# Editing a minibinder against human Hikeshi

The target was human Protein Hikeshi (HIKESHI).

Target sequence: MFGCLVAGRLVQTAAQQVAEDKFVFDLPDYESINHVVVFMLGTIPFPEGMGGSVYFSYPDSNGMPVWQLLGFVTNGKPSAIFKISGLKSGEGSQHPFGAMNIVRTPSVAQIGISVELLDSMAQQTPVGNAAVSSVDSFTQFTQKMLDNFYNFASSFAVSQAQMTPSPSEMFIPANVVLKWYENFQRRLAQNPLFW

Starting binder sequence: SDRYELIYRAKMAAKWLRLALELARQGNTMLAKFAIEFAIRKLRQIEELATTPEEEEIVEQAIEAAQEALQLLEQGKPDEVEEILQEAIELLEELIQ

Folding the sequences together gives this model.
């Protein structure tokens, strides 16, 4: 349902589902990460009137998780970029993840996504320094790169679903990420601003 | 409160069932089943929150309807699920009020 990207790292598309409506990505060596991108894979949309609240979690000095609300993803905005560099010593937010099945490792942070009602999300306030300016060229490039990946990967998922007799699970052929990477690099080399 | 959480979860389950209904009408059986499974998991959470026999009965009937809809989709009978999904949605809307 979701993907997670950090600049200079491989895209994560296999979120750990820790509850029916809660998904987690691990971020090893999180202290070196300044920005994270969260996006919908496009396999299943949110139901009308629902969306995703996006959280960042890091271990405090006692090894206990501290959760902070970064912002939201919705059908209308299926990708978002969050700045996390200033959050690694901040105060926690109210959050729905509790202590369920979250691996605690001193160098590993997490991105949590909770599927919720839009009316409930409208009452939540993200931490003040997580937002990224829409005029940031790097942020805009990263969003365009993710939109390009999302559209590319989704086209293969649709084609496979039409050909597959069944199953209840969605999948992407293993080489789709590599095909996307090679195509994106070629287009960027031809026109650095094609995005 | 337990009743506030019950209503919140019932709204979520109803929205998942409405998505399942739309997907079934489009012939997207795989995603319709996936949405129904999400709804059933939410309904089982509501069972734990229900405090009256009326709430318990409504939730049980909604689960049974959703499970029957899931079975009909597995049997390749998507045309037969609309009434059953609508019944489950109406049960949850009664619980919400």
């Amino acid at each position: 349902m979701f993907g997670c990207l950090v600049a200079g790292r491989l895209v994560q598309t296999a979120a750990q589902q820790v509850a029916e409506d809660k998904f987690v990505f691990d971020l090893p060596d999180y202290e070196s990460i300044n920005h994270v991108v969260v996006f919908m894979l496009g396999t299943i949309p949110f139901p009308e009137g629902m969306g995703g609240s996006v959280y960042f979690s890091y271990p405090d000095s006692n090894g206990m998780p501290v959760w902070q609300l970064l912002g939201f993803v919705t059908n209308g905005k299926p990708s978002a970029i969050f700045k996390i560099s200033g959050l690694k010593s901040g105060e926690g937010s109210q959050h729905p993840f509790g202590a369920m099945n979250i691996v605690r490792t001193p160098s590993v942070a997490q991105i949590g996504i909770s599927v919720e009602l839009l009316d409930s999300m409208a009452q939540q306030t993200p931490v003040g320094n997580a937002a990224v300016s829409s005029v940031d060229s790097f942020t805009q490039f990263t969003q365009k790169m993710l939109d390009n990946f999302y559209n590319f990967a989704s086209s293969f998922a649709v084609s496979q679903a039409q050909m597959t007799p069944s199953p209840s699970e969605m999948f992407i052929p293993a080489n789709v990420v590599l095909k996307w990477y090679e195509n994106f690099q070629r287009r960027l080399a031809q026109n650095p601003l094609f995005w | 409160s337990d009743r506030y959480e019950l209503i919140y979860r019932a709204k979520m389950a109803a929205k998942w069932l409405r998505l399942a209904l739309e997907l079934a009408r489009q012939g997207n059986t795989m995603l319709a089943k996936f949405a129904i499974e999400f709804a059933i998991r939410k309904l089982r959470q509501i069972e734990e929150l229900a405090t009256t026999p009326e709430e318990e009965e409504i939730v049980e009937q909604a689960i049974e309807a959703a499970q029957e809809a899931l079975q009909l989709l597995e049997q390749g009978k998507p045309d037969e699920v609309e009434e059953i999904l609508q019944e489950a949605i109406e049960l949850l809307e009664e619980l919400i009020q």

All structures and effects on binding described here were predicted by computer rather than measured.

Round 1. The binder edits R9M and F38K replaced a helix 1 arginine with no consistent target contact and a helix 2 phenylalanine that rested against target E20. The variant scored below the starting design, which remained the current lead. No reliable bound arrangement emerged. Trading an aromatic surface for a flexible, charged chain may have cost packing, but neither edit was tested alone.

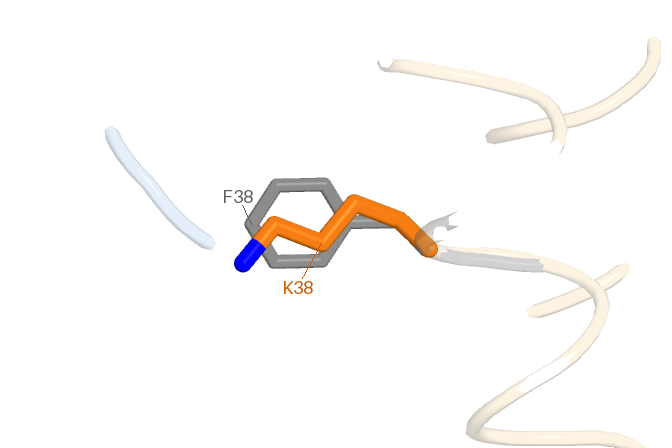
Binder edit F38K, with the old side chain (gray) overlaid on the pose of the new one (orange); target residues, blue in close-ups, are too distant to appear. In every panel, a dashed line is a polar contact in that particular model; some don't hold up in repeat predictions, and the text doesn't count them.

Round 2. W16Q and L19Y changed two helix 1 residues: binder W16 had touched target P47 and M50, and binder L19 had touched target I44 and P47. The pair was predicted to be harmful and was dropped. The binder's placement became uncertain. This nonpolar patch probably suited tryptophan and leucine better than a polar glutamine and a bulky tyrosine, though either edit could have been responsible.

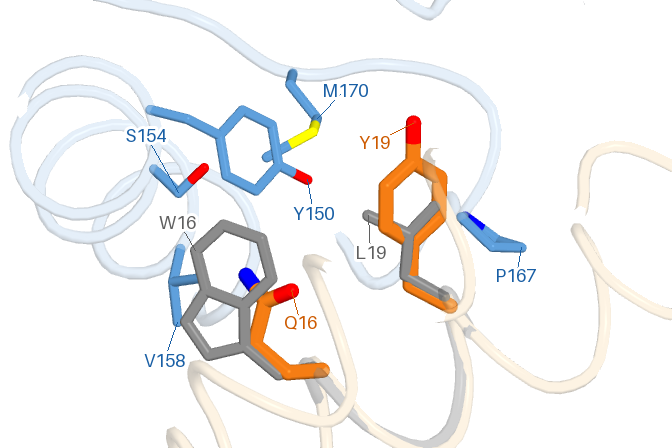
W16Q and L19Y with target Y150, S154, V158, P167 and M170, the old binder overlaid on the new pose.

Round 3. R9K swapped the positive side chain at a binder position with no regular partner, while L31A shortened a helix 2 leucine that grazed target T43 and I44. This design scored above the start and became the current lead. Binder K9 still had no steady partner, A31 grazed the same residues, and L19 exchanged its contact with target I44 for one with P45. The smaller alanine may have let the binder settle differently against this loop, but the contacts did not show which edit helped.

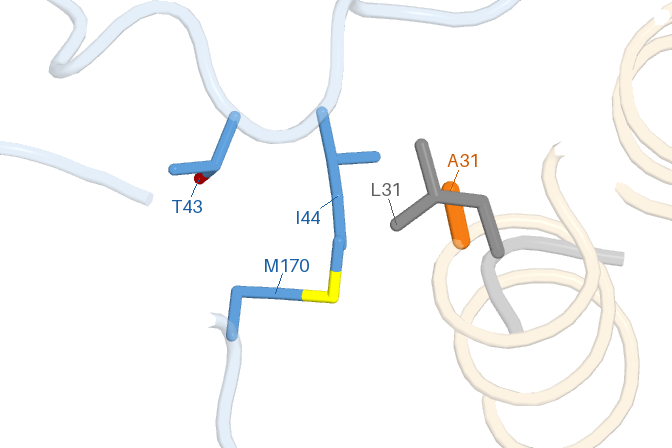
L31A with target T43, I44 and M170.

Round 4. F34I put isoleucine in place of a helix 2 phenylalanine that lay against target I44. It scored far below the current lead and was not kept. The complex could not be modelled with confidence. Isoleucine branches right beside the backbone, which may have fitted poorly in this stretch of helix.

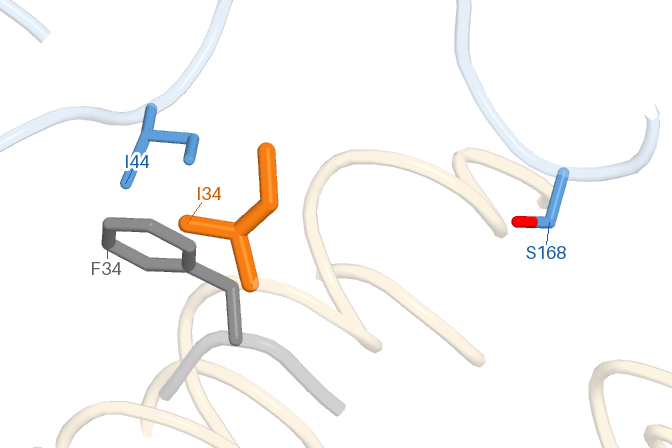
F34I with target I44 and S168.

Round 5. K9R restored arginine where binder K9 had no stable contact, and A31D replaced the alanine that brushed target T43 and I44. Together they were predicted to be very harmful, so the binder kept K9 and A31. There was no dependable pose to inspect. Aspartate was a plausible cause, since a charge pressed against a nonpolar residue loses favorable contact with water, but its effect was not isolated.

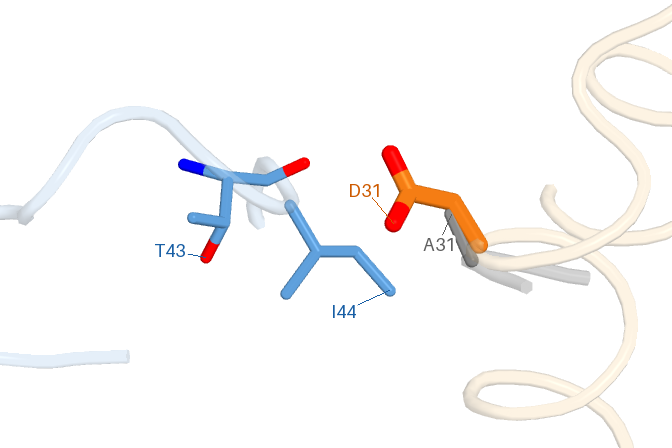
A31D with target T43 and I44.

Round 6. M30I altered a binder methionine in helix 2 that made no lasting contact with the target. The result scored far below the current lead, and methionine stayed. No clear binding mode was found, and the contacts did not explain the drop. The branched replacement may have disturbed the binder's own packing.

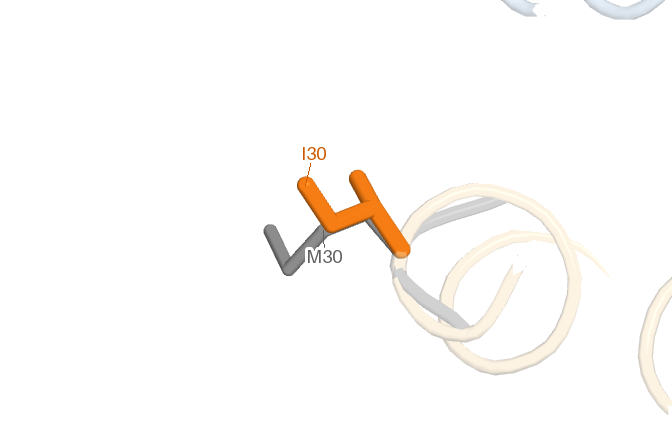
M30I, the old binder overlaid on the new pose, with no target residue near enough to draw.

Round 7. K9R was paired with L23V, both at helix 1 positions that then lacked regular target contacts. The combination was predicted to be strongly harmful and was discarded. The binder could not be placed reliably. Valine is shorter than leucine and less suited to helices, which may have mattered, although a cost from K9R, shared with round 5, could not be excluded.

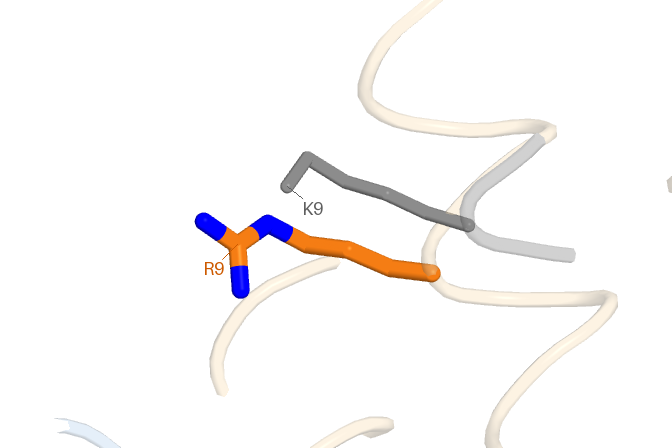
K9R, with no target residue near enough to draw.

Round 8. F34L returned to the binder phenylalanine that leaned on target I44. It scored above the current lead and was carried forward. Binder L34 only skimmed target I44, while binder L19 regained its contact with that residue. Removing the ring may have made room for helix 1 to meet the loop. Because the equally sized isoleucine had fared so poorly, side-chain shape seemed to matter as well as bulk.

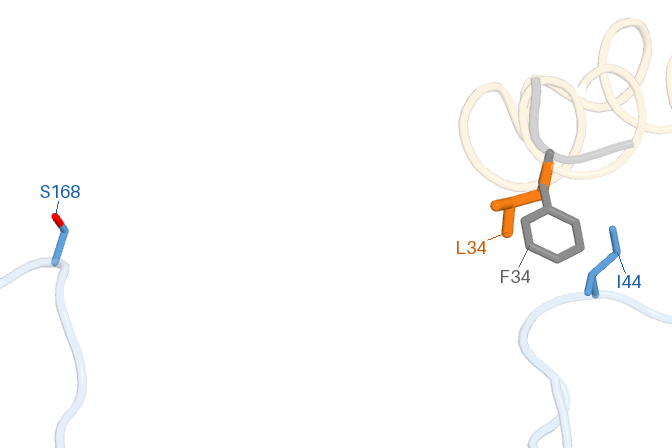
F34L with target I44 and S168.

Round 9. K42H replaced a helix 2 lysine that formed a salt bridge with target D21. The edit was predicted to be helpful and joined the current lead. Binder H42 rested on target E20. In helix 1, K9 gained a salt bridge to target E20, K15 a hydrogen bond to the target E48 backbone, and W16 a contact with target I44. Binder Y8 stopped packing against target S120, and binder Q45 lost its hydrogen bond to target E20. The gains along helix 1 apparently outweighed the losses.

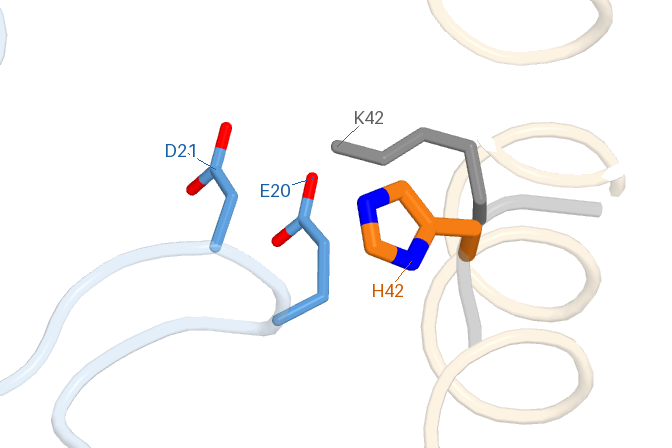
K42H with target E20 and D21.

Round 10. L19I changed the binder leucine nestled against target I44, P45 and P47, and Q45H changed the helix 2 glutamine touching target E20. The variant scored far below the current lead and was set aside. Its bound position was unresolved. Isoleucine may have fitted the loop less well than leucine, but the histidine could also have contributed.

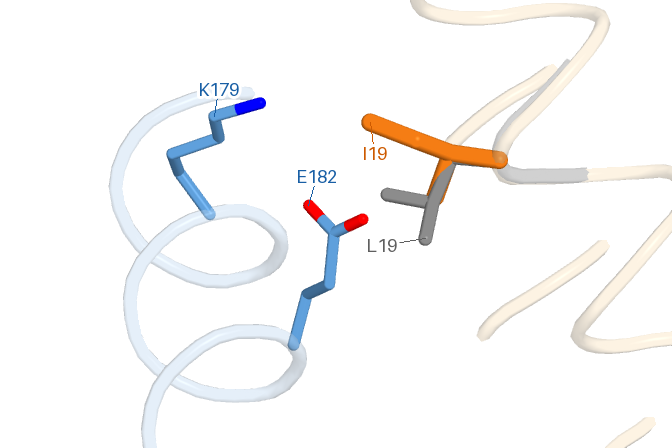
L19I with target K179 and E182, the old binder overlaid on the new pose.

Round 11. H42R and Q45D replaced two binder residues that both lay against target E20. These edits were predicted to be very harmful and were not retained. Binder R42 formed a salt bridge and a backbone hydrogen bond with target E20 and touched D21, but binder D45 brought a negative charge close to that same glutamate. Binder K9 lost its salt bridge, K15 its hydrogen bond, and W16 its contact with target M50. Repulsion and these losses probably outweighed the arginine's new bonds.

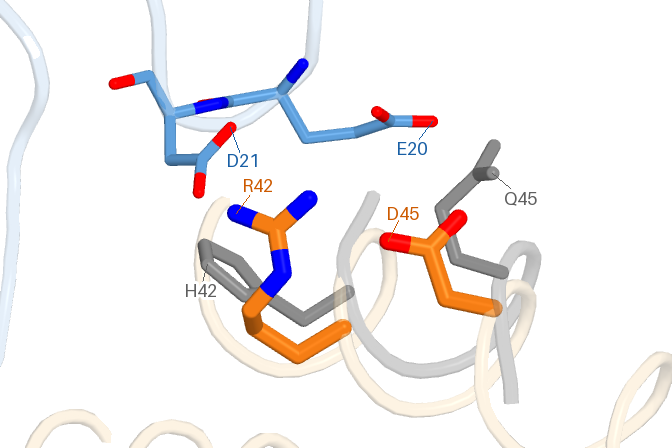
H42R and Q45D with target E20 and D21.

Round 12. H42L and Q45R changed the same two binder neighbors of target E20. This pair scored above the current lead and took its place. Both new side chains packed against that glutamate, and binder Y8 gained a hydrogen bond to target E116 and contact with S120. Meanwhile, binder F38 lost a contact with target I44, and binder E5 came near the like-charged target E20. Arginine plausibly suited the acidic loop while leucine covered the glutamate's nonpolar stem, but their contributions could not be separated.

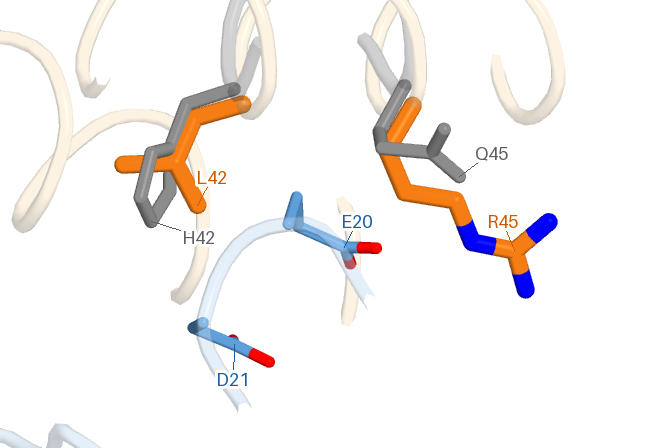
H42L and Q45R with target E20 and D21.

Round 13. R41E reversed the charge of a helix 2 arginine that hydrogen-bonded to target Q17 and touched both Q17 and E20. It was predicted to be harmful, so arginine remained. Binder E41 kept the hydrogen bond and the contact with target E20, but binder Y8 and M12 both lost their interactions with target E116. An added negative charge near the acidic loop may have nudged the wider interface.

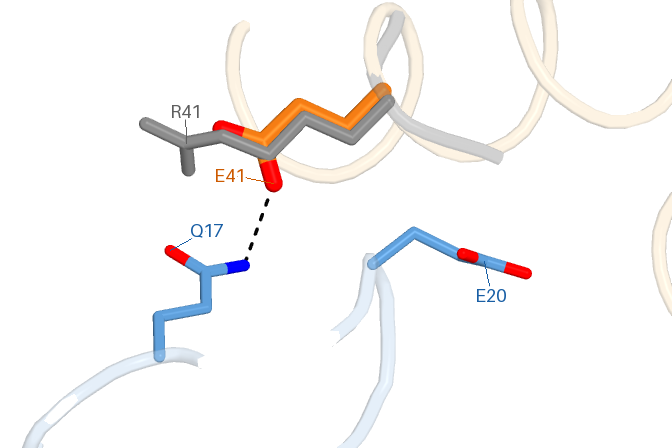
R41E with target Q17 and E20.

Round 14. M12D replaced a helix 1 methionine seated among target M50, E116 and L117. The design scored far below the current lead and was rejected. No trustworthy complex was obtained. Aspartate likely removed nonpolar packing while placing a negative charge near target E116.

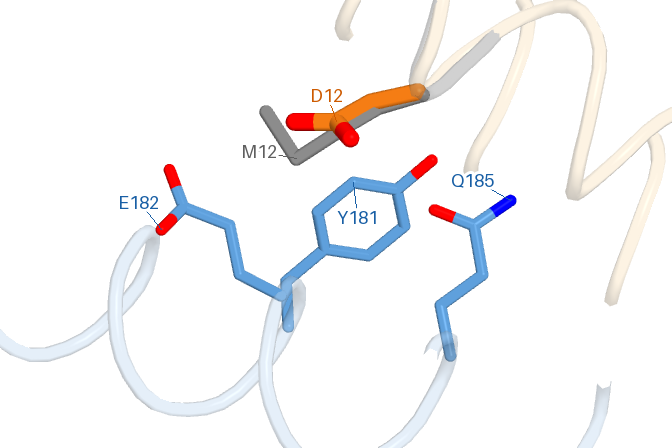
M12D with target Y181, E182 and Q185, the old binder overlaid on the new pose.

The best design came from round 12 and carried R9K, L31A, F34L, K42L and Q45R relative to the start. It scored far above the starting design, and its interface was predicted with confidence.

Final binder sequence: SDRYELIYKAKMAAKWLRLALELARQGNTMAAKLAIEFAIRLLRRIEELATTPEEEEIVEQAIEAAQEALQLLEQGKPDEVEEILQEAIELLEELIQ

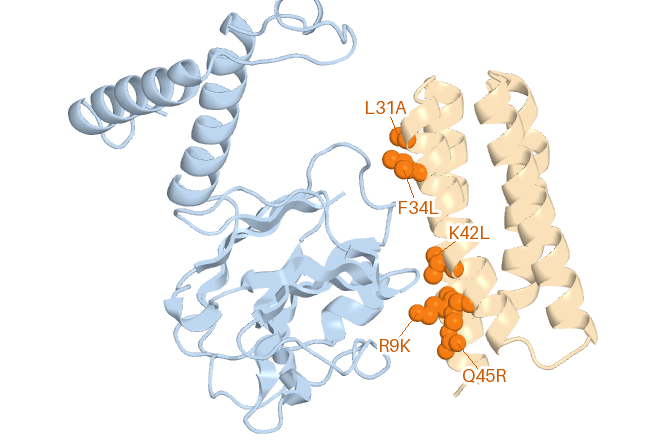
The whole final complex, with the target in pale blue, the binder in pale orange and side chains that differ from the start as orange spheres.

The predictions favored a binder that covered Hikeshi's nonpolar patch with helix 1: M12 against target M50 and L117, W16 against target M1, I44, P47 and M50, and L19 against target I44, P45 and P47. Binder Y8 added hydrogen bonds to target E116, S120 and the L117 backbone. On helix 2, the preferred design had a small A31 beside target I44, leucine at position 34, and an aromatic F38 against target M1 and F23.

Around the target's acidic E20 and D21, the predictions favored positive binder residues K9, R41 and R45 alongside an uncharged residue at 42, where a salt bridge was no guarantee of improvement. They disfavored designs with acidic side chains at binder positions 12, 31, 41 or 45, and those with isoleucine at 19, 30 or 34 or valine at 23. Of these warnings, only those at 12, 30, 34 and 41 rested on single edits.